The target is region 2 of a sigma-70 factor from Chitinophaga, a member of the family that directs bacterial RNA polymerase to promoters.

Target sequence: MKRKVEQHNDKQLLRRLRTGDPNALNDAYRQYRVWLLVVATTYLTDEAEAKTLVEDFFIECWDKNLFKDVRVPLRTFLFKTLTERCKKQGIQINMYP

The starting design is an 80-residue minibinder: MSAKELAKEYQEAFKRSDDYEAIVDDFISKLKNGELTKEQAAAVFRLLVIALADHADDPKAVQLADRATDAYIKFLEENN

In silico complex, binder last:
Amino acid sequence: MKRKVEQHNDKQLLRRLRTGDPNALNDAYRQYRVWLLVVATTYLTDEAEAKTLVEDFFIECWDKNLFKDVRVPLRTFLFKTLTERCKKQGIQINMYP
Amino acid sequence: MSAKELAKEYQEAFKRSDDYEAIVDDFISKLKNGELTKEQAAAVFRLLVIALADHADDPKAVQLADRATDAYIKFLEENN
């Protein structure tokens, strides 16, 4: 049984991000980078472009203070916002080519 | 079965059912059991990510995408 510690960790991480803790940004990047990179690669196919997009995504969230207004779980915000950016930047993928 | 055909079957399952968890768990099971080629796994995974992203307001869908991604990463590591 997975303990609620993982959900609590996300809440604590988001709280730290809201207060502008740069160590929290690094922690969030390390925790989520692989997941988000694999997700981005499904849209962009070029791994280098996907890596750059994920890195730029985290930098933009920080520079524009986007975490301050997040009212959903951190992983939900990250997944939704990243996939929206991938769709705008990447090739429109026809699920039935 | 081709990767494209398999992905279409998963897409049709999403259209027929709101039980995202069952559909994603089926994929994860097949990955773990070695039932998918690399081409099949990639095609289905891409479709699942896209489908789950359309439901990203549902935290369960996001958790399933996370779990599917973890399983897919392990599959890629084991097949390198």
């Amino acid at each position: 049984m997975k303990r609620k510690v993982e959900q609590h960790n996300d809440k604590q991480l988001l709280r730290r991000l809201r207060t502008g803790d740069p160590n929290a940004l690094n922690d969030a990047y390390r925790q989520y980078r692989v997941w988000l990179l694999v997700v981005a690669t499904t849209y962009l196919t070029d791994e280098a472009e996907a890596k750059t997009l994920v890195e730029d995504f985290f930098i933009e969230c920080w520079d524009k203070n986007l975490f301050k207004d997040v009212r959903v779980p951190l992983r939900t915000f990250l997944f939704k916002t990243l996939t929206e950016r991938c769709k705008k930047q990447g090739i429109q993928i026809n699920m039935y080519p | 079965m081709s990767a494209k055909e398999l992905a279409k079957e998963y897409q049709e399952a999403f259209k027929r059912s709101d039980d995202y968890e069952a559909i994603v768990d089926d994929f994860i099971s097949k990955l773990k059991n070695g039932e998918l080629t690399k081409e099949q796994a990639a095609a289905v995974f891409r479709l699942l990510v896209i489908a789950l992203a359309d439901h990203a307001d549902d935290p369960k869908a996001v958790q399933l995408a996370d779990r599917a991604t973890d399983a897919y990463i392990k599959f890629l590591e084991e097949n390198n």

The target's site is a helical surface, largely nonpolar around W35, V38, V39, T42, Y43 and F79, with positive charges at R75, K80 and K87. The binder meets it with helices 3 and 4 and the loop between them. All structures and binding effects here are computed, not measured.

## Trial 1: D66I and I73V

On binder helix 4, D66 lies against target W35 and forms a salt bridge with R75, while I73 touches target V38. Together the swaps are predicted to be helpful, and this becomes the current lead. The pose shifts: I66 meets target W35, R75 and T76, V73 meets W35 and V38, and the binder's A53 backbone hydrogen-bonds to target K87. Better nonpolar packing may outweigh the salt bridges lost from binder D66 and D57, though neither swap can be credited alone.

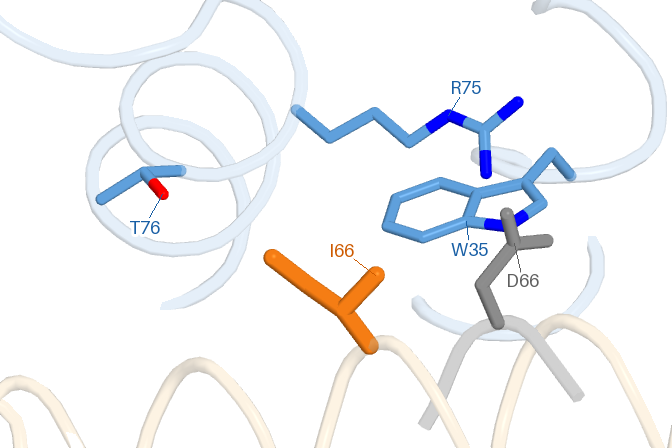
D66I with target W35, R75 and T76; the old side chain is gray, the new one orange and target residues blue. Dashes in these pictures mark polar contacts in a single prediction; the discussion ignores those that don't recur across predictions.

## Trial 2: V49L and V62Y

Binder V49 rests on target T42 and F79, and V62 on target T76 and K80. Enlarging both is predicted to be harmful. L49 adds target V39 and Y43, and Y62 trades T76 for F79, but binder A53 loses F79 and T83. The extra bulk may prop that part of helix 3 away.

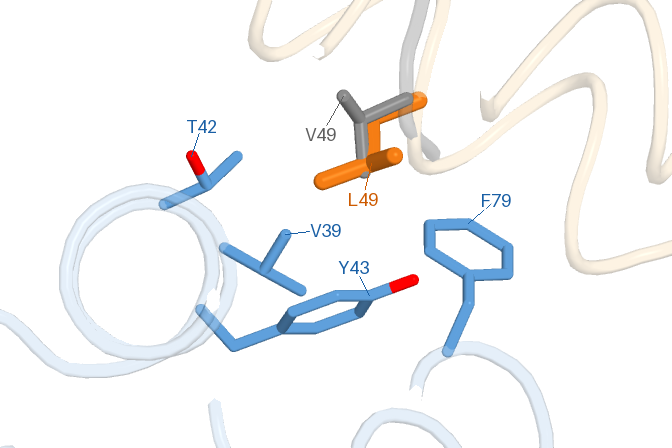
V49L with target V39, T42, Y43 and F79.

## Trial 3: V73F

Binder V73 sits against target W35 and V38. Phenylalanine here is predicted to be very harmful. The ring leaves both for target V34 and the pose shifts, suggesting that it cannot fit where valine does.

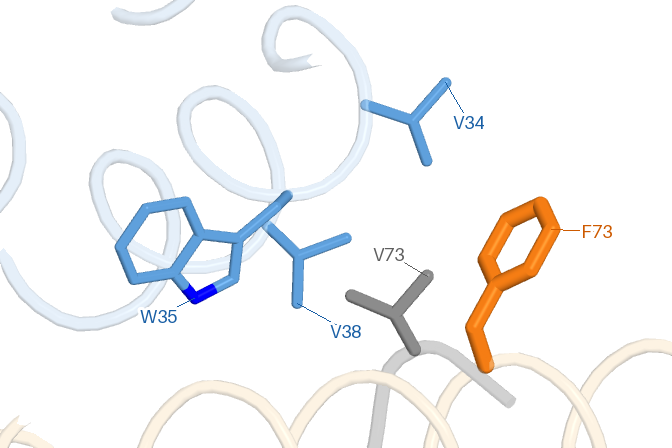
V73F with target V34, W35 and V38.

## Trial 4: I66F

Binder I66 contacts target W35, R75 and T76. The swap is predicted to be harmless but no real gain, so isoleucine stays. In a shifted pose, F66 exchanges target T76 for Y32. Binder D57 regains its salt bridge to target K80 while A53 loses its hydrogen bond, so the changes may simply cancel.

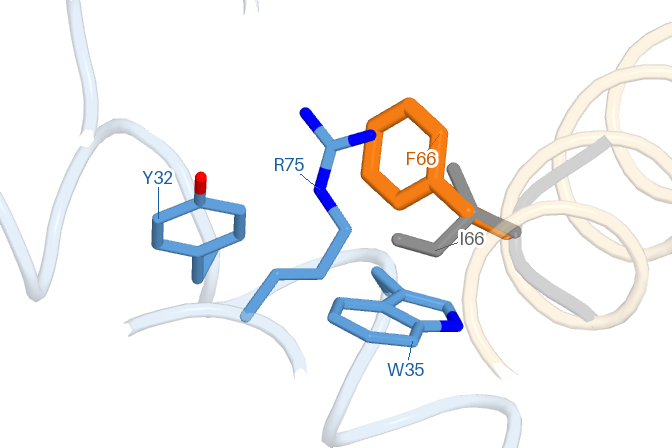
I66F with target Y32, W35 and R75, the old binder laid onto the new pose.

## Trial 5: I66D and T69W

Binder I66, against target W35, R75 and T76, returns to aspartate, and T69, against target W35 and V39, becomes tryptophan. The prediction is that this is very harmful. The binder can no longer be placed reliably. Crowding at 69 is plausible, but the effects are not separated.

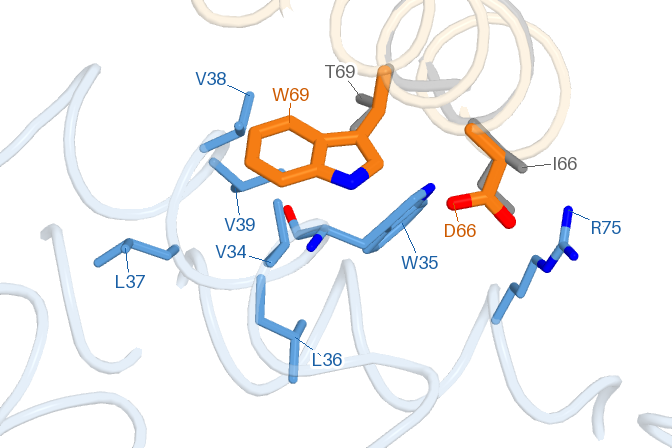
T69W and I66D laid onto the earlier pose, with target V34 through V39 and R75.

## Trial 6: D70E

Binder D70 hydrogen-bonds to target W35 and pairs with the charge of R75. Lengthening it is predicted to be harmful. Glutamate keeps the salt bridge but loses the hydrogen bond, and binder I66 slips off target T76. Aspartate's shorter reach seems to suit both partners at once.

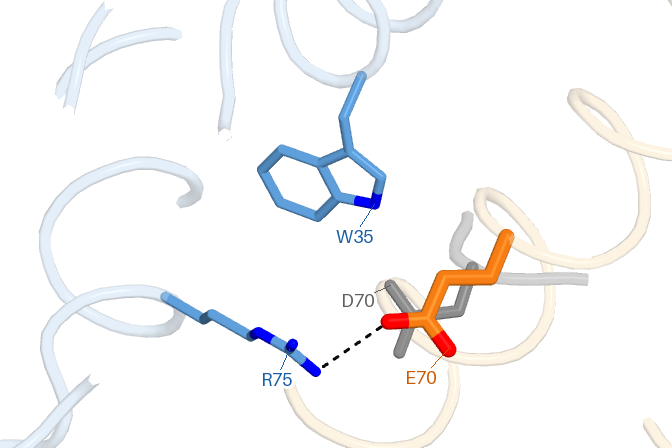
D70E with target W35 and R75.

## Trial 7: R46L and D54W

On helix 3, binder R46 lies along target T42 and hydrogen-bonds to its backbone, while D54 forms a salt bridge with target K87. Replacing both is predicted to be very harmful. No dependable pose emerges. Neither new side chain could make those polar links, which may matter, but the blame cannot be divided.

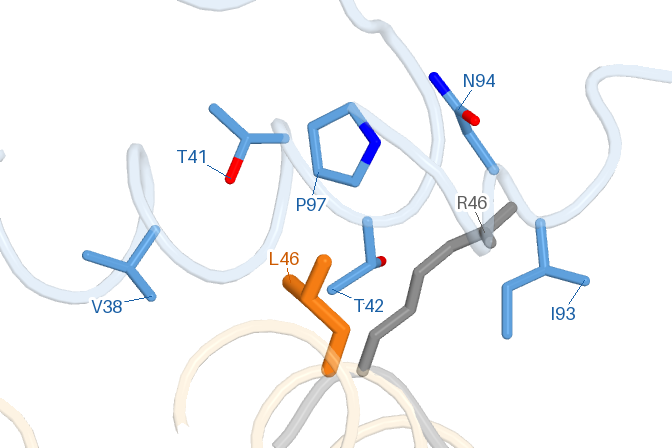
R46L with target V38, T41, T42, I93, N94 and P97.

## Trial 8: F45H and I66F

Binder F45 covers target V38 and T42, and I66 touches target W35, R75 and T76. This pair is predicted to be very harmful. H45 only grazes its partners, while F66 makes the same contacts as in trial 4. Since I66F alone is neutral, the smaller, more polar ring at 45 is the likely cause.

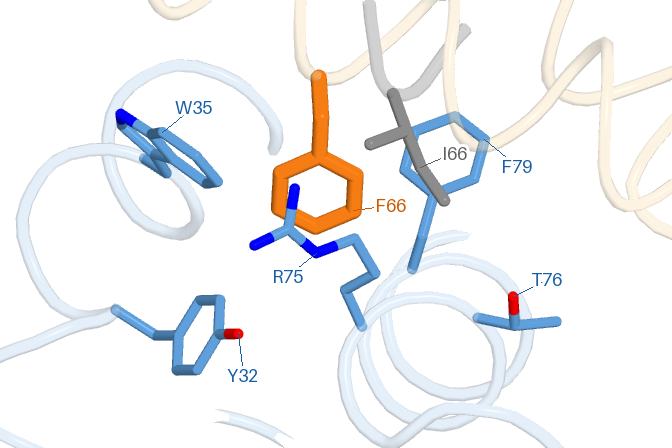
I66F with target Y32, W35, R75, T76 and F79.

## Trial 9: I50K

Binder I50 leans on target Y43 and I93. Lysine is predicted to be harmless, changing little, and is not kept. It holds Y43, gives up I93 and hydrogen-bonds to the target's T42 backbone, apparently an even trade.

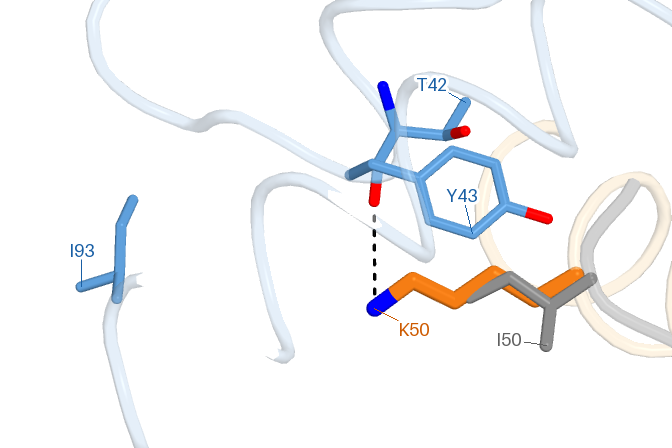
I50K with target T42, Y43 and I93.

## Trial 10: L76E

Binder L76 just brushes target V38. A glutamate in its place is predicted to be very harmful. E76 makes no lasting target contact, and so small a loss does not explain the result. Leucine may instead support the binder's own fold.

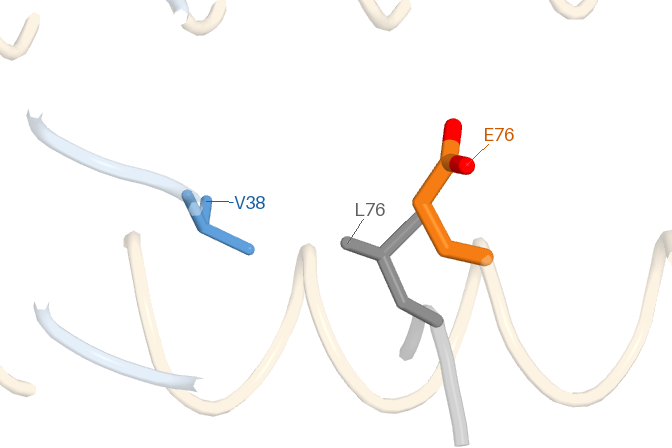
L76E with target V38.

## Trial 11: F45M and A53W

Binder F45 lies over target V38 and T42; A53 nestles against target F79 and T83, its backbone bonded to K87. The combination is predicted to be very harmful. It leaves no trustworthy pose to inspect. Tryptophan may overfill alanine's space, though losing the ring at 45 could also contribute.

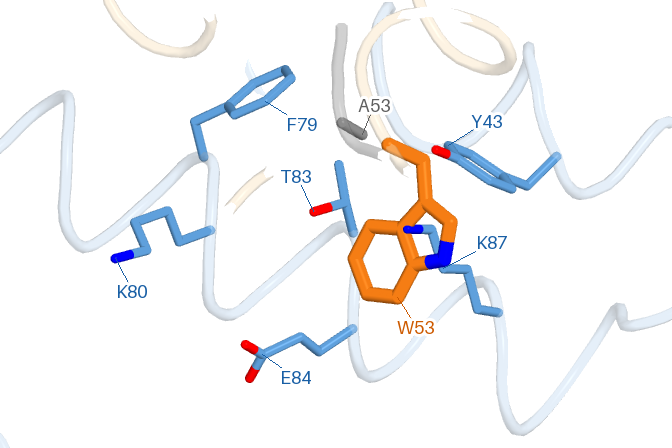
A53W laid onto the earlier pose, with target Y43, F79, K80, T83, E84 and K87.

## Trial 12: D70V

Binder D70 makes polar links to target W35 and R75. Valine is predicted to be harmful here. It has no stable hold on the target, the pose shifts, and binder I66 loses R75. As with glutamate, the loss of aspartate's paired interactions is the probable reason.

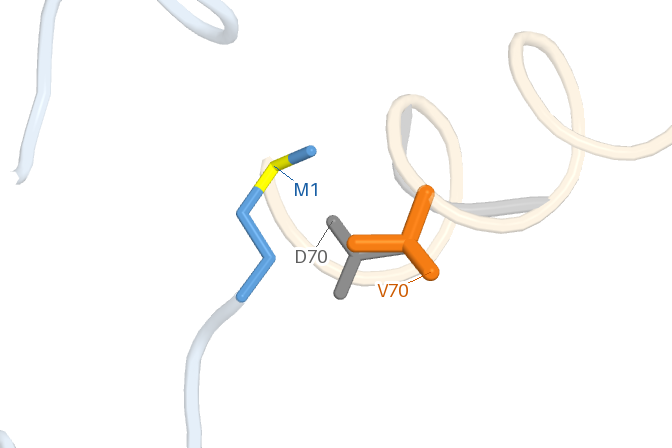
D70V with target M1, the old binder laid onto the new pose.

## Trial 13: V62L and V73W

Binder V62 touches target T76 and K80, and V73 touches target W35 and V38. Growing both valines is predicted to be very harmful. The binder's placement becomes uncertain. Trial 3 makes bulk at 73 the suspect, but V62L is not tested alone.

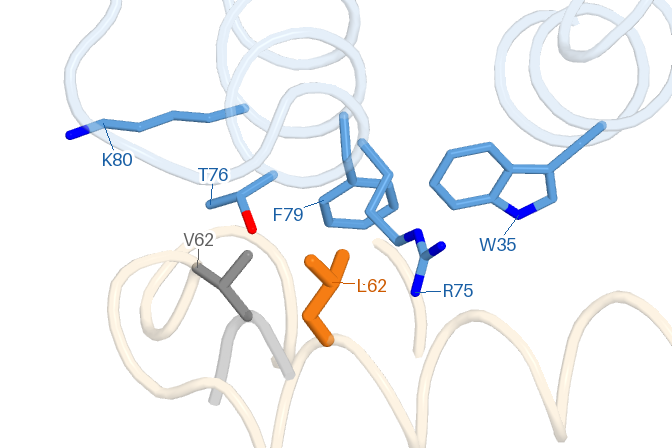
V62L with target W35, R75, T76, F79 and K80.

## Trial 14: R46K and L47I

Binder R46 contacts target T42 and bonds to its backbone; neighbouring L47 has no consistent target contact. These swaps are predicted to be helpful, and both join the current lead. K46 still touches T42, without the hydrogen bond, and I47 remains off the interface. The contacts do not explain the gain.

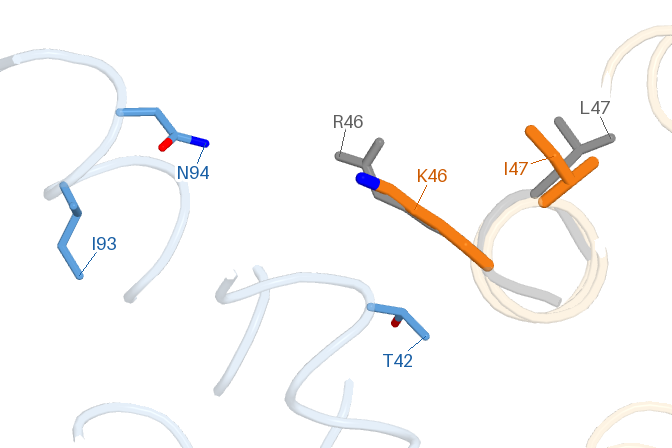
R46K and L47I with target T42, I93 and N94.

## Trial 15: F45L

Binder F45 spans target V38 and T42. Trimming it to leucine is predicted to be very harmful. L45 hardly reaches either, and binder T69 loses target V39. Histidine also falls short here, so the position seems to need phenylalanine's size as well as its nonpolar character.

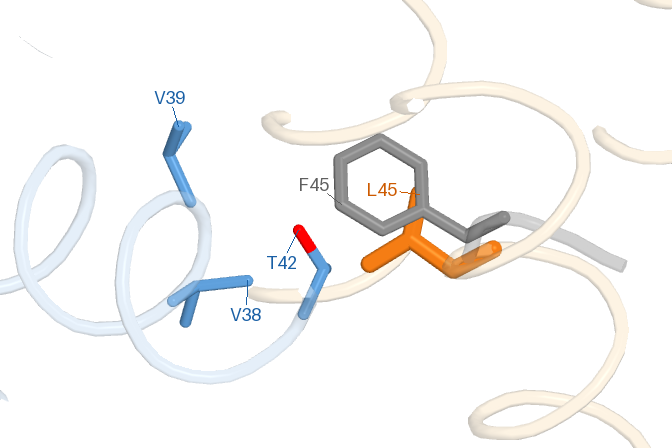
F45L with target V38, V39 and T42.

## Trial 16: A51T

Binder A51, on helix 3, makes no sustained contact with the target. Threonine is predicted to be helpful and enters the current lead. It stays off the interface too, but binder F45 now also reaches target V39, perhaps through a small adjustment of the helix.

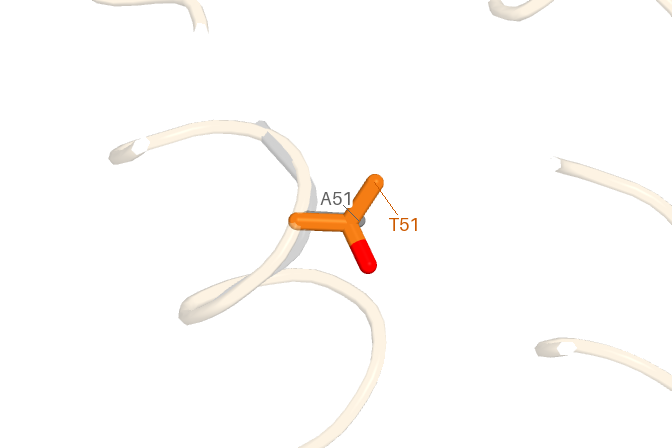
A51T, with no target residue close enough to be drawn.

## Trial 17: T69M

Binder T69 tucks against target W35 and V39. The longer methionine is predicted to be very harmful. It keeps both and adds target F79, yet binder F45 loses V39. Extra bulk here probably disturbs the neighbouring fit, which would agree with trial 5.

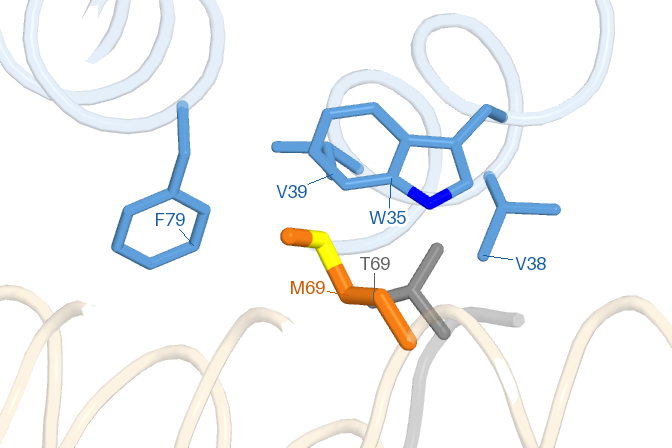
T69M with target W35, V38, V39 and F79.

## What this target wants

The best design is that of trial 16, carrying R46K, L47I, A51T, D66I and I73V, and it is predicted to be far better than the start.

Final sequence: MSAKELAKEYQEAFKRSDDYEAIVDDFISKLKNGELTKEQAAAVFKILVITLADHADDPKAVQLAIRATDAYVKFLEENN

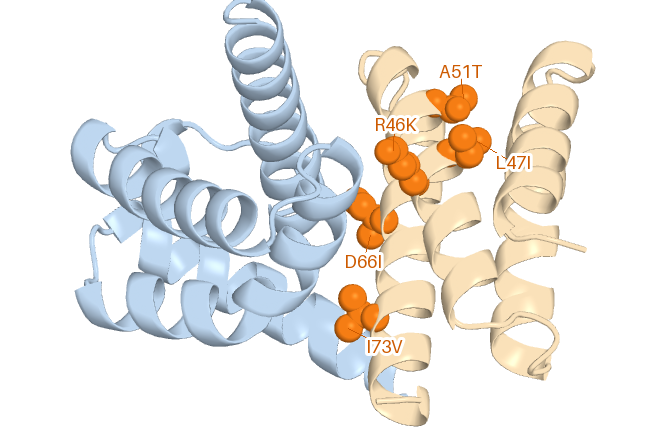
The final complex, with the target pale blue, the binder pale orange and side chains that differ from the start as orange spheres.

On binder helix 3, the predictions favor phenylalanine at 45, covering target V38, V39 and T42. They also favor keeping compact V49 and A53 against target F79, and D54 opposite target K87, though these were changed only in paired swaps. Position 50 accepts isoleucine or lysine, and positions off the interface, such as 51, are worth exploring.

On helix 4, they favor surrounding target W35 with a nonpolar residue at 66, either isoleucine or phenylalanine, a small threonine at 69 and a compact valine at 73. Aspartate at 70 has the length and charge to engage both target W35 and R75.

They argue against shrinking binder F45, adding bulk at 69 or 73, lengthening or neutralizing D70, and putting an acid in place of L76. A larger side chain that touches more of the target can still be a loss if its neighbours give up their own contacts.